Side-chain changes in a minibinder against a DUF6593 domain-containing protein

The target is a DUF6593 domain-containing protein from the fungal family Herpotrichiellaceae, and the sequence used may be one domain of it.

Target sequence: MKSLFKRHQEKEVSGSDLVHDEDETWNGTETEQSFQSDITGQTPESRIVHVQYQDYWNQHTTIRLLDTDQTTVMYTVEARYRKPQMTIRSNASNAEVATVDFHVLTTRIDMRLHGQPLSLDSSGLLKTHYSYASQELHGEKMTWRPRKKIDDLNMVLLDGQGLAMARYKPNYKGLKRGGTLELLSPCWRSDAVLEEVIVMFLAVMHYKECLRMNAAIASGTA

Starting binder: SPGSRIFQMLIINAARAIKPWILANVSKEDQKEALDKLEKAADDMLDALNDFFDFLDEIERRRRRR

Co-folded model of the target and the binder:
């Protein structure tokens, strides 16, 4: 550990991470290191899409993924507490593209995307990292990890080289629960890659929302 | 109904609270079967509650149509 500047301050590096910079990649800590600017300075374009829960507190809720204009629906999720806990439809194809199963006693997320099975496995401190083998990127390990230790919904997608592909920022202040998903240029090299990233994102995001709600009810602060 | 969501989450939380007891007190040979049965029981309770609340939603929809 080391040269990479972590902390001098206990925080750390980006480019080649090899190292496990588990909690500080995108929260500005590595920003004082030169490599954080590599991502910002070199990313030519990104696309911002918006997550919006409808009736967040109901047992059957709808999640919409909205395009940059915040009105065009790209994907619709029907969510519930029995399997499959999520059914994801593409508005462009007007078809169901995925189903997602959560498990009561484990953190593994199982799903089908266009009939093909995929799974996300949790890892890291407190089981906050979720990884999968991308079918569209030929088995490359993709990882959703928190950008901050405290808010694990604030997360980034890293490719097999540790480079950012997408970022999610939850919005806790609006009338509807949701957030913004920034899709960096590697995501839109094809429609299939983009769809896979979106579907895997929706599964992890909703699972983490369910965990937060369960924790709030268990503590009596719901 | 928001109450339905809370009740279903309480079922999930109860099952998760039982799991550590199984890991500590049930033989390792029997742990898989015990955990599988616990998860099945939780899934069945969630299914039953979803069916019941779906029925109540249907009743409310009928009343609004009158």
């Amino acid at each position: 550990m080391k040269s990479l500047f972590k902390r001098h301050q206990e925080k750390e590096v980006s480019g080649s991470d090899l190292v496990h910079d588990e909690d500080e990649t995108w929260n500005g800590t590595e920003t004082e290191q030169s490599f954080q600017s590599d991502i910002t300075g070199q990313t030519p374009e990104s696309r911002i899409v918006h997550v919006q829960y409808q009736d967040y507190w109901n047992q059957h809720t709808t999640i919409r993924l909205l395009d940059t204009d915040q009105t065009t629906v790209m994907y619709t999720v029907e969510a519930r507490y029995r399997k499959p806990q999520m059914t994801i439809r593409s508005n462009a194809s007007n078809a169901e593209v995925a189903t997602v199963d959560f498990h009561v006693l484990t953190t593994r997320i199982d799903m089908r995307l266009h009939g093909q099975p995929l799974s996300l496995d949790s890892s890291g401190l407190l089981k906050t990292h979720y990884s999968y083998a991308s079918q569209e990127l030929h088995g490359e390990k993709m990882t959703w990890r928190p950008r901050k230790k405290i808010d694990d919904l604030n997360m980034v997608l890293l490719d097999g080289q540790g480079l950012a592909m997408a970022r999610y920022k939850p919005n806790y202040k609006g009338l509807k629960r949701g957030g913004t998903l920034e899709l960096l240029s590697p995501c839109w090299r094809s429609d299939a890659v983009l769809e896979e990233v979106i579907v895997m994102f929706l599964a992890v995001m909703h699972y983490k929302e369910c965990l937060r709600m369960n924790a709030a009810i268990a503590s009596g602060t719901a | 109904s928001p109450g339905s969501r809370i009740f279903q989450m309480l079922i999930i939380n109860a099952a998760r609270a039982i799991k550590p007891w199984i890991l500590a007190n049930v033989s390792k040979e029997d742990q898989k079967e015990a955990l599988d049965k616990l998860e099945k029981a939780a899934d069945d309770m969630l299914d039953a509650l979803n069916d019941f609340f779906d029925f109540l939603d249907e009743i409310e929809r009928r009343r609004r149509r009158r």

The site comprises the target's loop segments Y56–H60, R80–K83 and H103–L105, together with a helical stretch from H206 to A218. The binder, 66 residues long, meets it with two helices, and each mutant is built on the current lead and compared with it. All structures and binding outcomes here are computed, not measured.

The first mutant, E39L+D43E, comes out far behind the starting design in the prediction. On the binder's second helix, E39 hydrogen-bonds to the backbone of target V104, and D43 forms a salt bridge with target K83. Leucine cannot make that hydrogen bond, a plausible cause, although the mutant has no reliable placement and the changes come together.

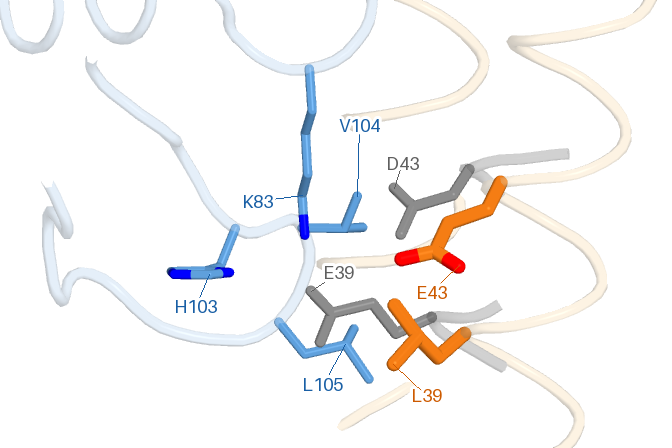
E39L+D43E near target K83 and H103–L105, with old side chains in gray, new ones in orange and target residues in blue, as in all close-ups. Throughout, dashed lines are the polar contacts of just the one model drawn; some don't hold up in repeat predictions, and the text doesn't count them.

L35Q+L46S falls behind in the prediction. In the second helix, L35 rests against target L105, while L46 grazes target Y81 and V104. Polar replacements may weaken this hydrophobic face or the binder's own core, but the modelled complex is too uncertain to say.

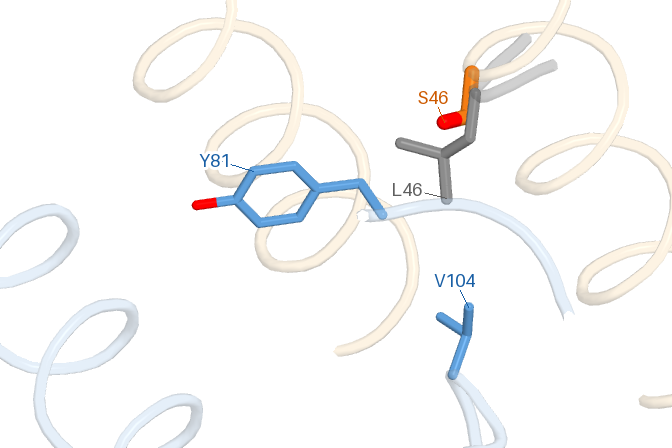
L46S beside target Y81 and V104.

N50E comes out level with the current lead. The second-helix asparagine lies against target R82; glutamate adds a salt bridge there and hydrogen bonds to target H60 and the R82 backbone. However, binder D54 loses its own bridge to R82, so the gain may be merely an exchange. N50 stays.

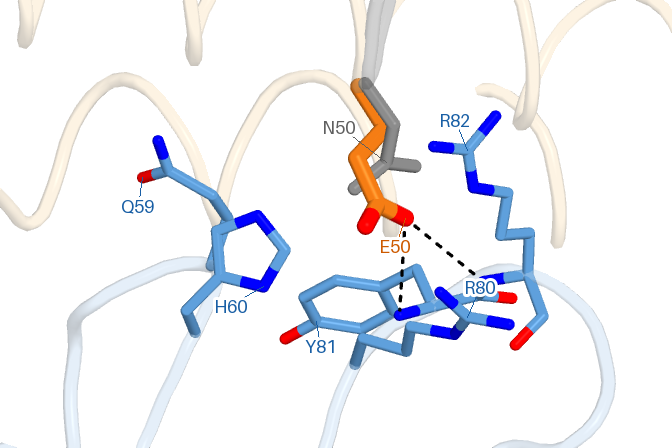
N50E among target Q59, H60 and R80–R82.

With E39Y, the prediction puts the mutant far behind, and no dependable binding position emerges. Because this change stands alone, it shows that binder position 39 is sensitive. A bulky ring probably cannot reproduce glutamate's fit against the backbone of target V104.

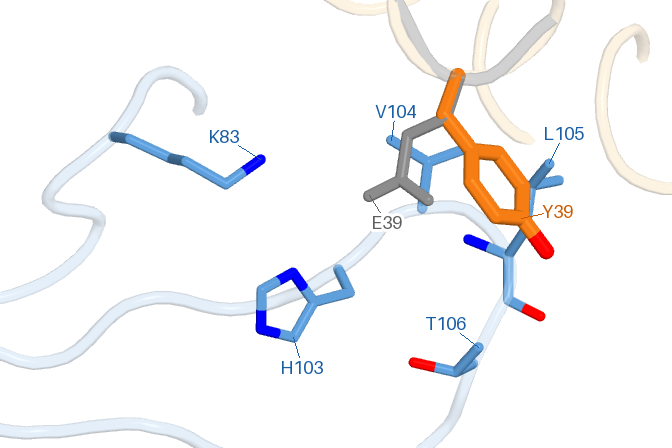
E39Y, laid onto the earlier design's pose, near target K83 and H103–T106.

I6S+I12V, both in the first helix, leaves the prediction about even and is not kept. Serine largely gives up the packing of I6 on target I217, whereas valine still reaches target Y81. Contacts around target D55–Q59 rearrange, so smaller side chains seem tolerated here without benefit.

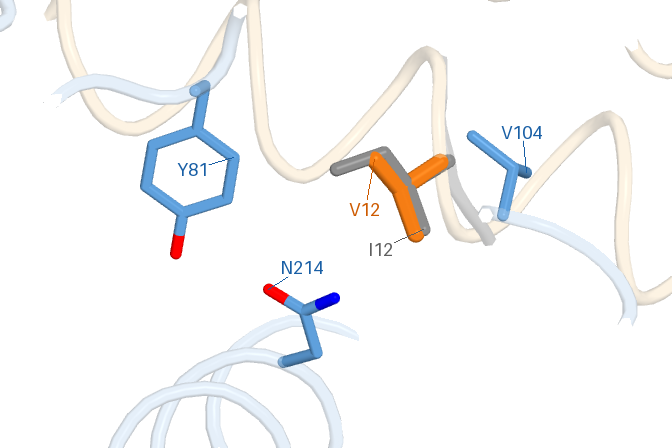
I12V with target Y81, V104 and N214.

A15K+F53Y ends far behind in the prediction. First-helix A15 sits just within reach of target V104 and L105, and second-helix F53 leans on target Q59. A long, charged lysine may not fit the alanine's space, but without a trustworthy complex the tyrosine cannot be excluded as the cause.

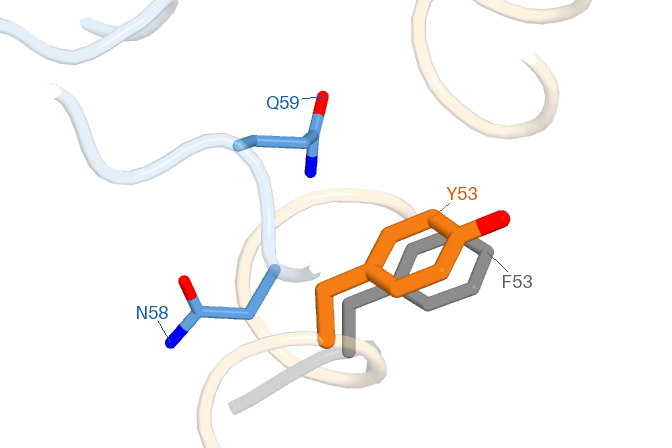
F53Y beside target N58 and Q59.

R5K+I12K also comes out behind. In the first helix, R5 hydrogen-bonds to target Y81 and the Y56 backbone, while I12 packs against Y81. Lysine lacks arginine's branched hydrogen-bonding head, and at position 12 it brings charge into a hydrophobic contact. Either could matter, and the mutant's placement is unresolved.

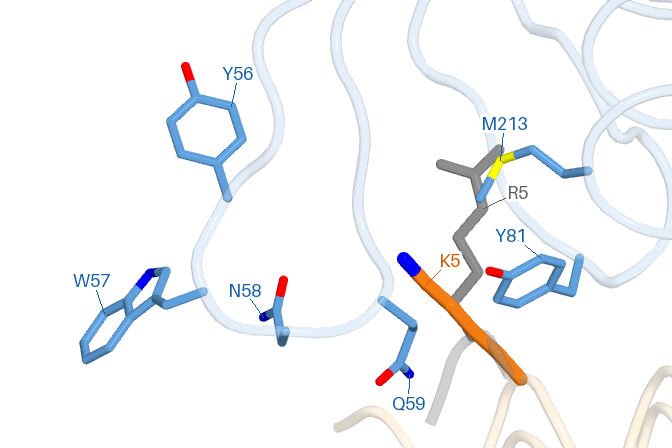
R5K among target Y56–Q59, Y81 and M213.

The prediction places S4V+R16L behind the current lead. Both first-helix changes remove hydrogen bonds, from S4 to target Q59 and from R16 to the backbone of target V104. Valine and leucine lie against target Q59 and L105, respectively, but nonpolar contact apparently fails to compensate, even with a new salt bridge from binder E39 to target K83.

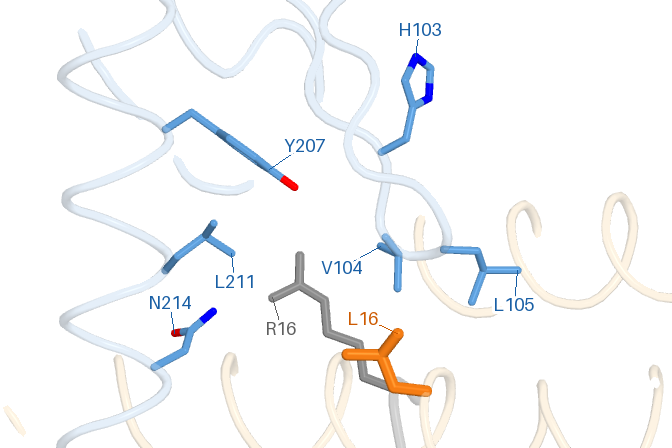
R16L near target H103–L105, Y207, L211 and N214.

E39I+D43N+D54G lands far behind, with no credible docking in the prediction. It removes second-helix carboxylates that engage the target's V104 backbone, K83, and H60 and R82, respectively. Lost charge pairing is a likely contributor, and glycine may also loosen the helix.

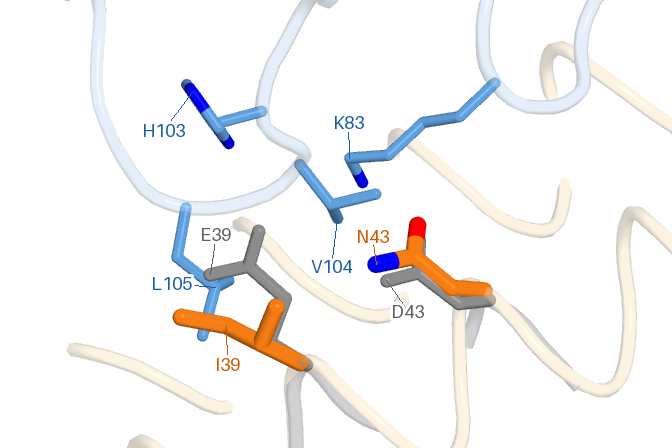
E39I+D43N, laid onto the earlier design's pose, near target K83 and H103–L105.

S1M+L10Q comes out far ahead in the prediction and becomes the current lead. The N-terminal residue loses its backbone hydrogen bond to target N58, and first-helix position 10 now only brushes target I217. The gains lie elsewhere: binder G3 and S4 pair backbone to backbone with target W57, and S4 also bonds to the Q59 backbone. The N-terminus seems to settle better against this loop, though neither change can be credited alone.

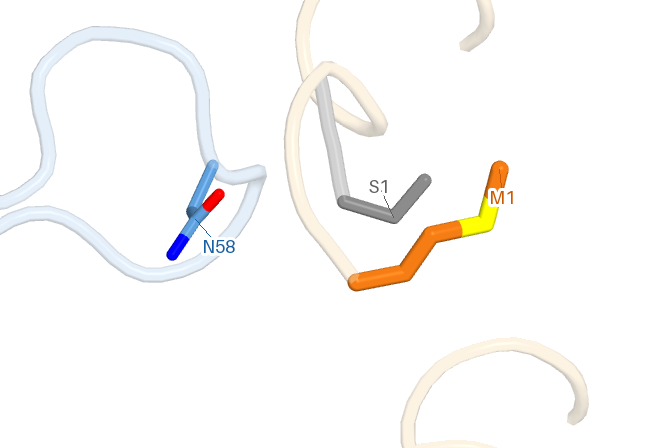
S1M beside target N58.

L46F+F53L, in the second helix, falls far behind the new lead. Phenylalanine at 46 packs against target Y81, R82 and V104, more extensively than leucine did, and L53 still meets target Q59. Meanwhile, binder I6, M9 and N13 lose contacts with target W57, C210 and N214, respectively. The larger ring may be levering the first helix away, although F53L could contribute.

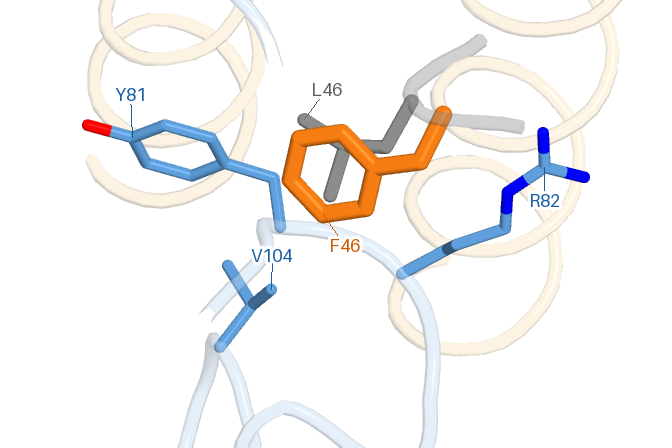
L46F against target Y81, R82 and V104.

D47E moves ahead in the prediction and is carried forward. At this second-helix position, a salt bridge with target R82 gives way to packing against it, which hardly explains a gain. The longer side chain may instead help its neighbours, since binder N50 and D54 now engage target R80 and binder L46 reaches target Y81, although some contacts with target Q59 and C210 lapse.

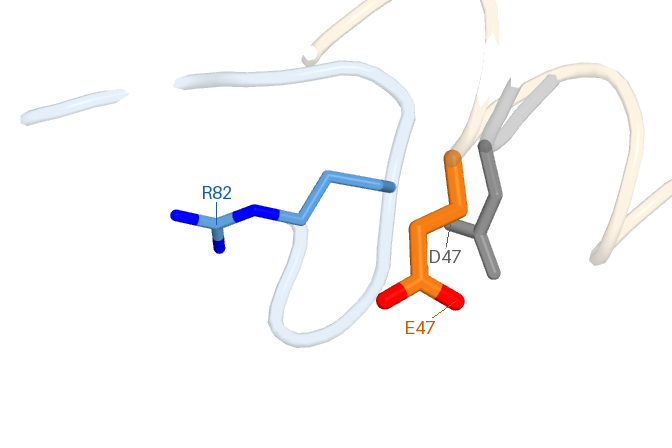
D47E beside target R82.

For E39K, the prediction is far behind the current lead, and the binder finds no convincing position. The lead's glutamate hydrogen-bonds to target H103 and the V104 backbone. Lysine reverses the charge and cannot accept hydrogen bonds; together with the leucine, tyrosine and isoleucine mutants, this suggests that the loop needs a compact carboxylate.

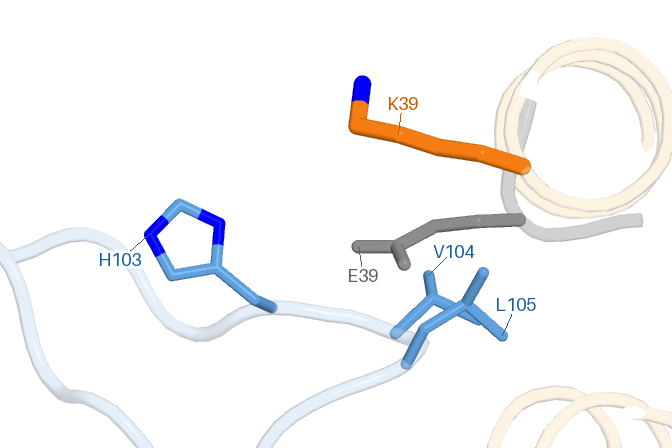
E39K near target H103, V104 and L105.

Q8M+D43E+N50E comes out ahead and becomes the current lead. First-helix M8 retains glutamine's packing on target Q59 and Y81. E43 forms a salt bridge with target K83, which D43 had come to touch only lightly. E50 trades a hydrogen bond to target R80 for a bridge to R82 and a bond to the Y81 backbone. Longer acids plausibly reach this basic loop better, but N50E alone was neutral in an earlier background, so the credit cannot be divided. The tolerance of E43 also points to E39L as the first mutant's liability.

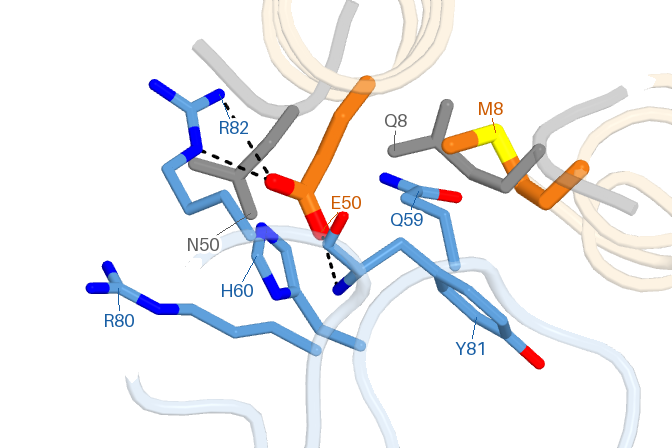
N50E and Q8M around target Q59, H60 and R80–R82.

The first-helix mutant S4Q+R5F+R16F trails far behind in the prediction. Q4 still bonds to target Q59 but loses the backbone pairing with target W57. F5 packs on target W57, Y81, M213 and I217 without arginine's hydrogen bonds, and F16 gives up the bond to the target V104 backbone. Aromatic bulk appears a poor substitute for these polar anchors.

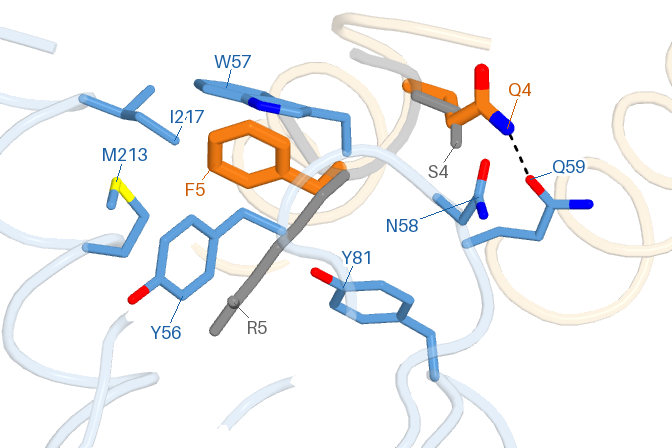
R5F and S4Q among target Y56–Q59, Y81, M213 and I217.

R5L+Q10I+D57R likewise comes out far behind. L5 touches target W57, Y81 and M213 but makes no hydrogen bonds, and I10 has no persistent target contact. Second-helix R57 keeps aspartate's link to target Q59 and adds one to N58, yet binder G3 and S4 lose their pairing with target W57. Loss of R5 is the common suspect across several mutants, though it is never tested alone.

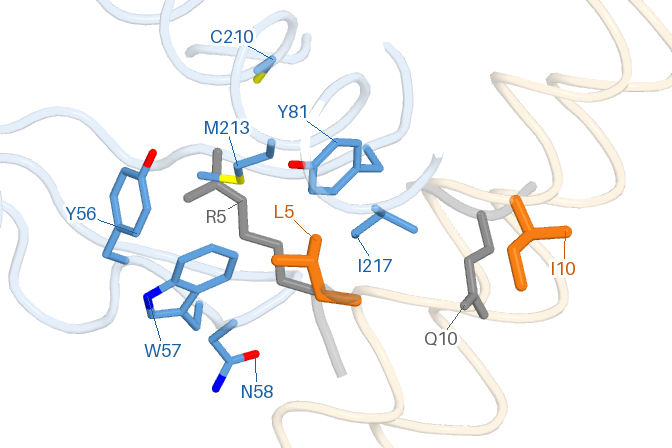
R5L and Q10I near target Y56–N58, Y81, C210, M213 and I217.

The best design overall is therefore S1M+Q8M+L10Q+D43E+D47E+N50E, which comes out far ahead of the start in the prediction, with a confidently modelled interface.

Final binder: MPGSRIFMMQIINAARAIKPWILANVSKEDQKEALDKLEKAAEDMLEALEDFFDFLDEIERRRRRR

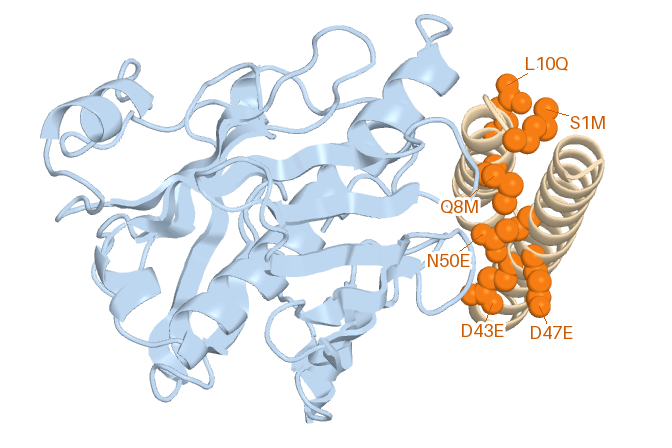
The final complex, with the target in pale blue, the binder in pale orange and side chains that differ from the start as orange spheres.

The predictions favor a binder that hydrogen-bonds to the target's exposed loop backbone. The clearest requirement is glutamate at binder position 39, facing target H103–L105, with R16 bonding to the same loop. At the N-terminus, they favor G3, a small polar S4 and R5 against target Y56–Q59, in the setting of M1 and Q10. Acids at binder positions 43, 47, 50, 51 and 54 complement target K83, R82 and H60, with glutamate in the first three. Moderately sized hydrophobic residues complete the modelled interface: binder M8, M9 and I12 on target Y81, and L35 and L38 on target L105. The predictions argue against nonpolar, aromatic or positive replacements for E39 and, less certainly because those changes came in combination, against replacing R5 or R16, enlarging A15 or L46, or making L35 and L46 polar.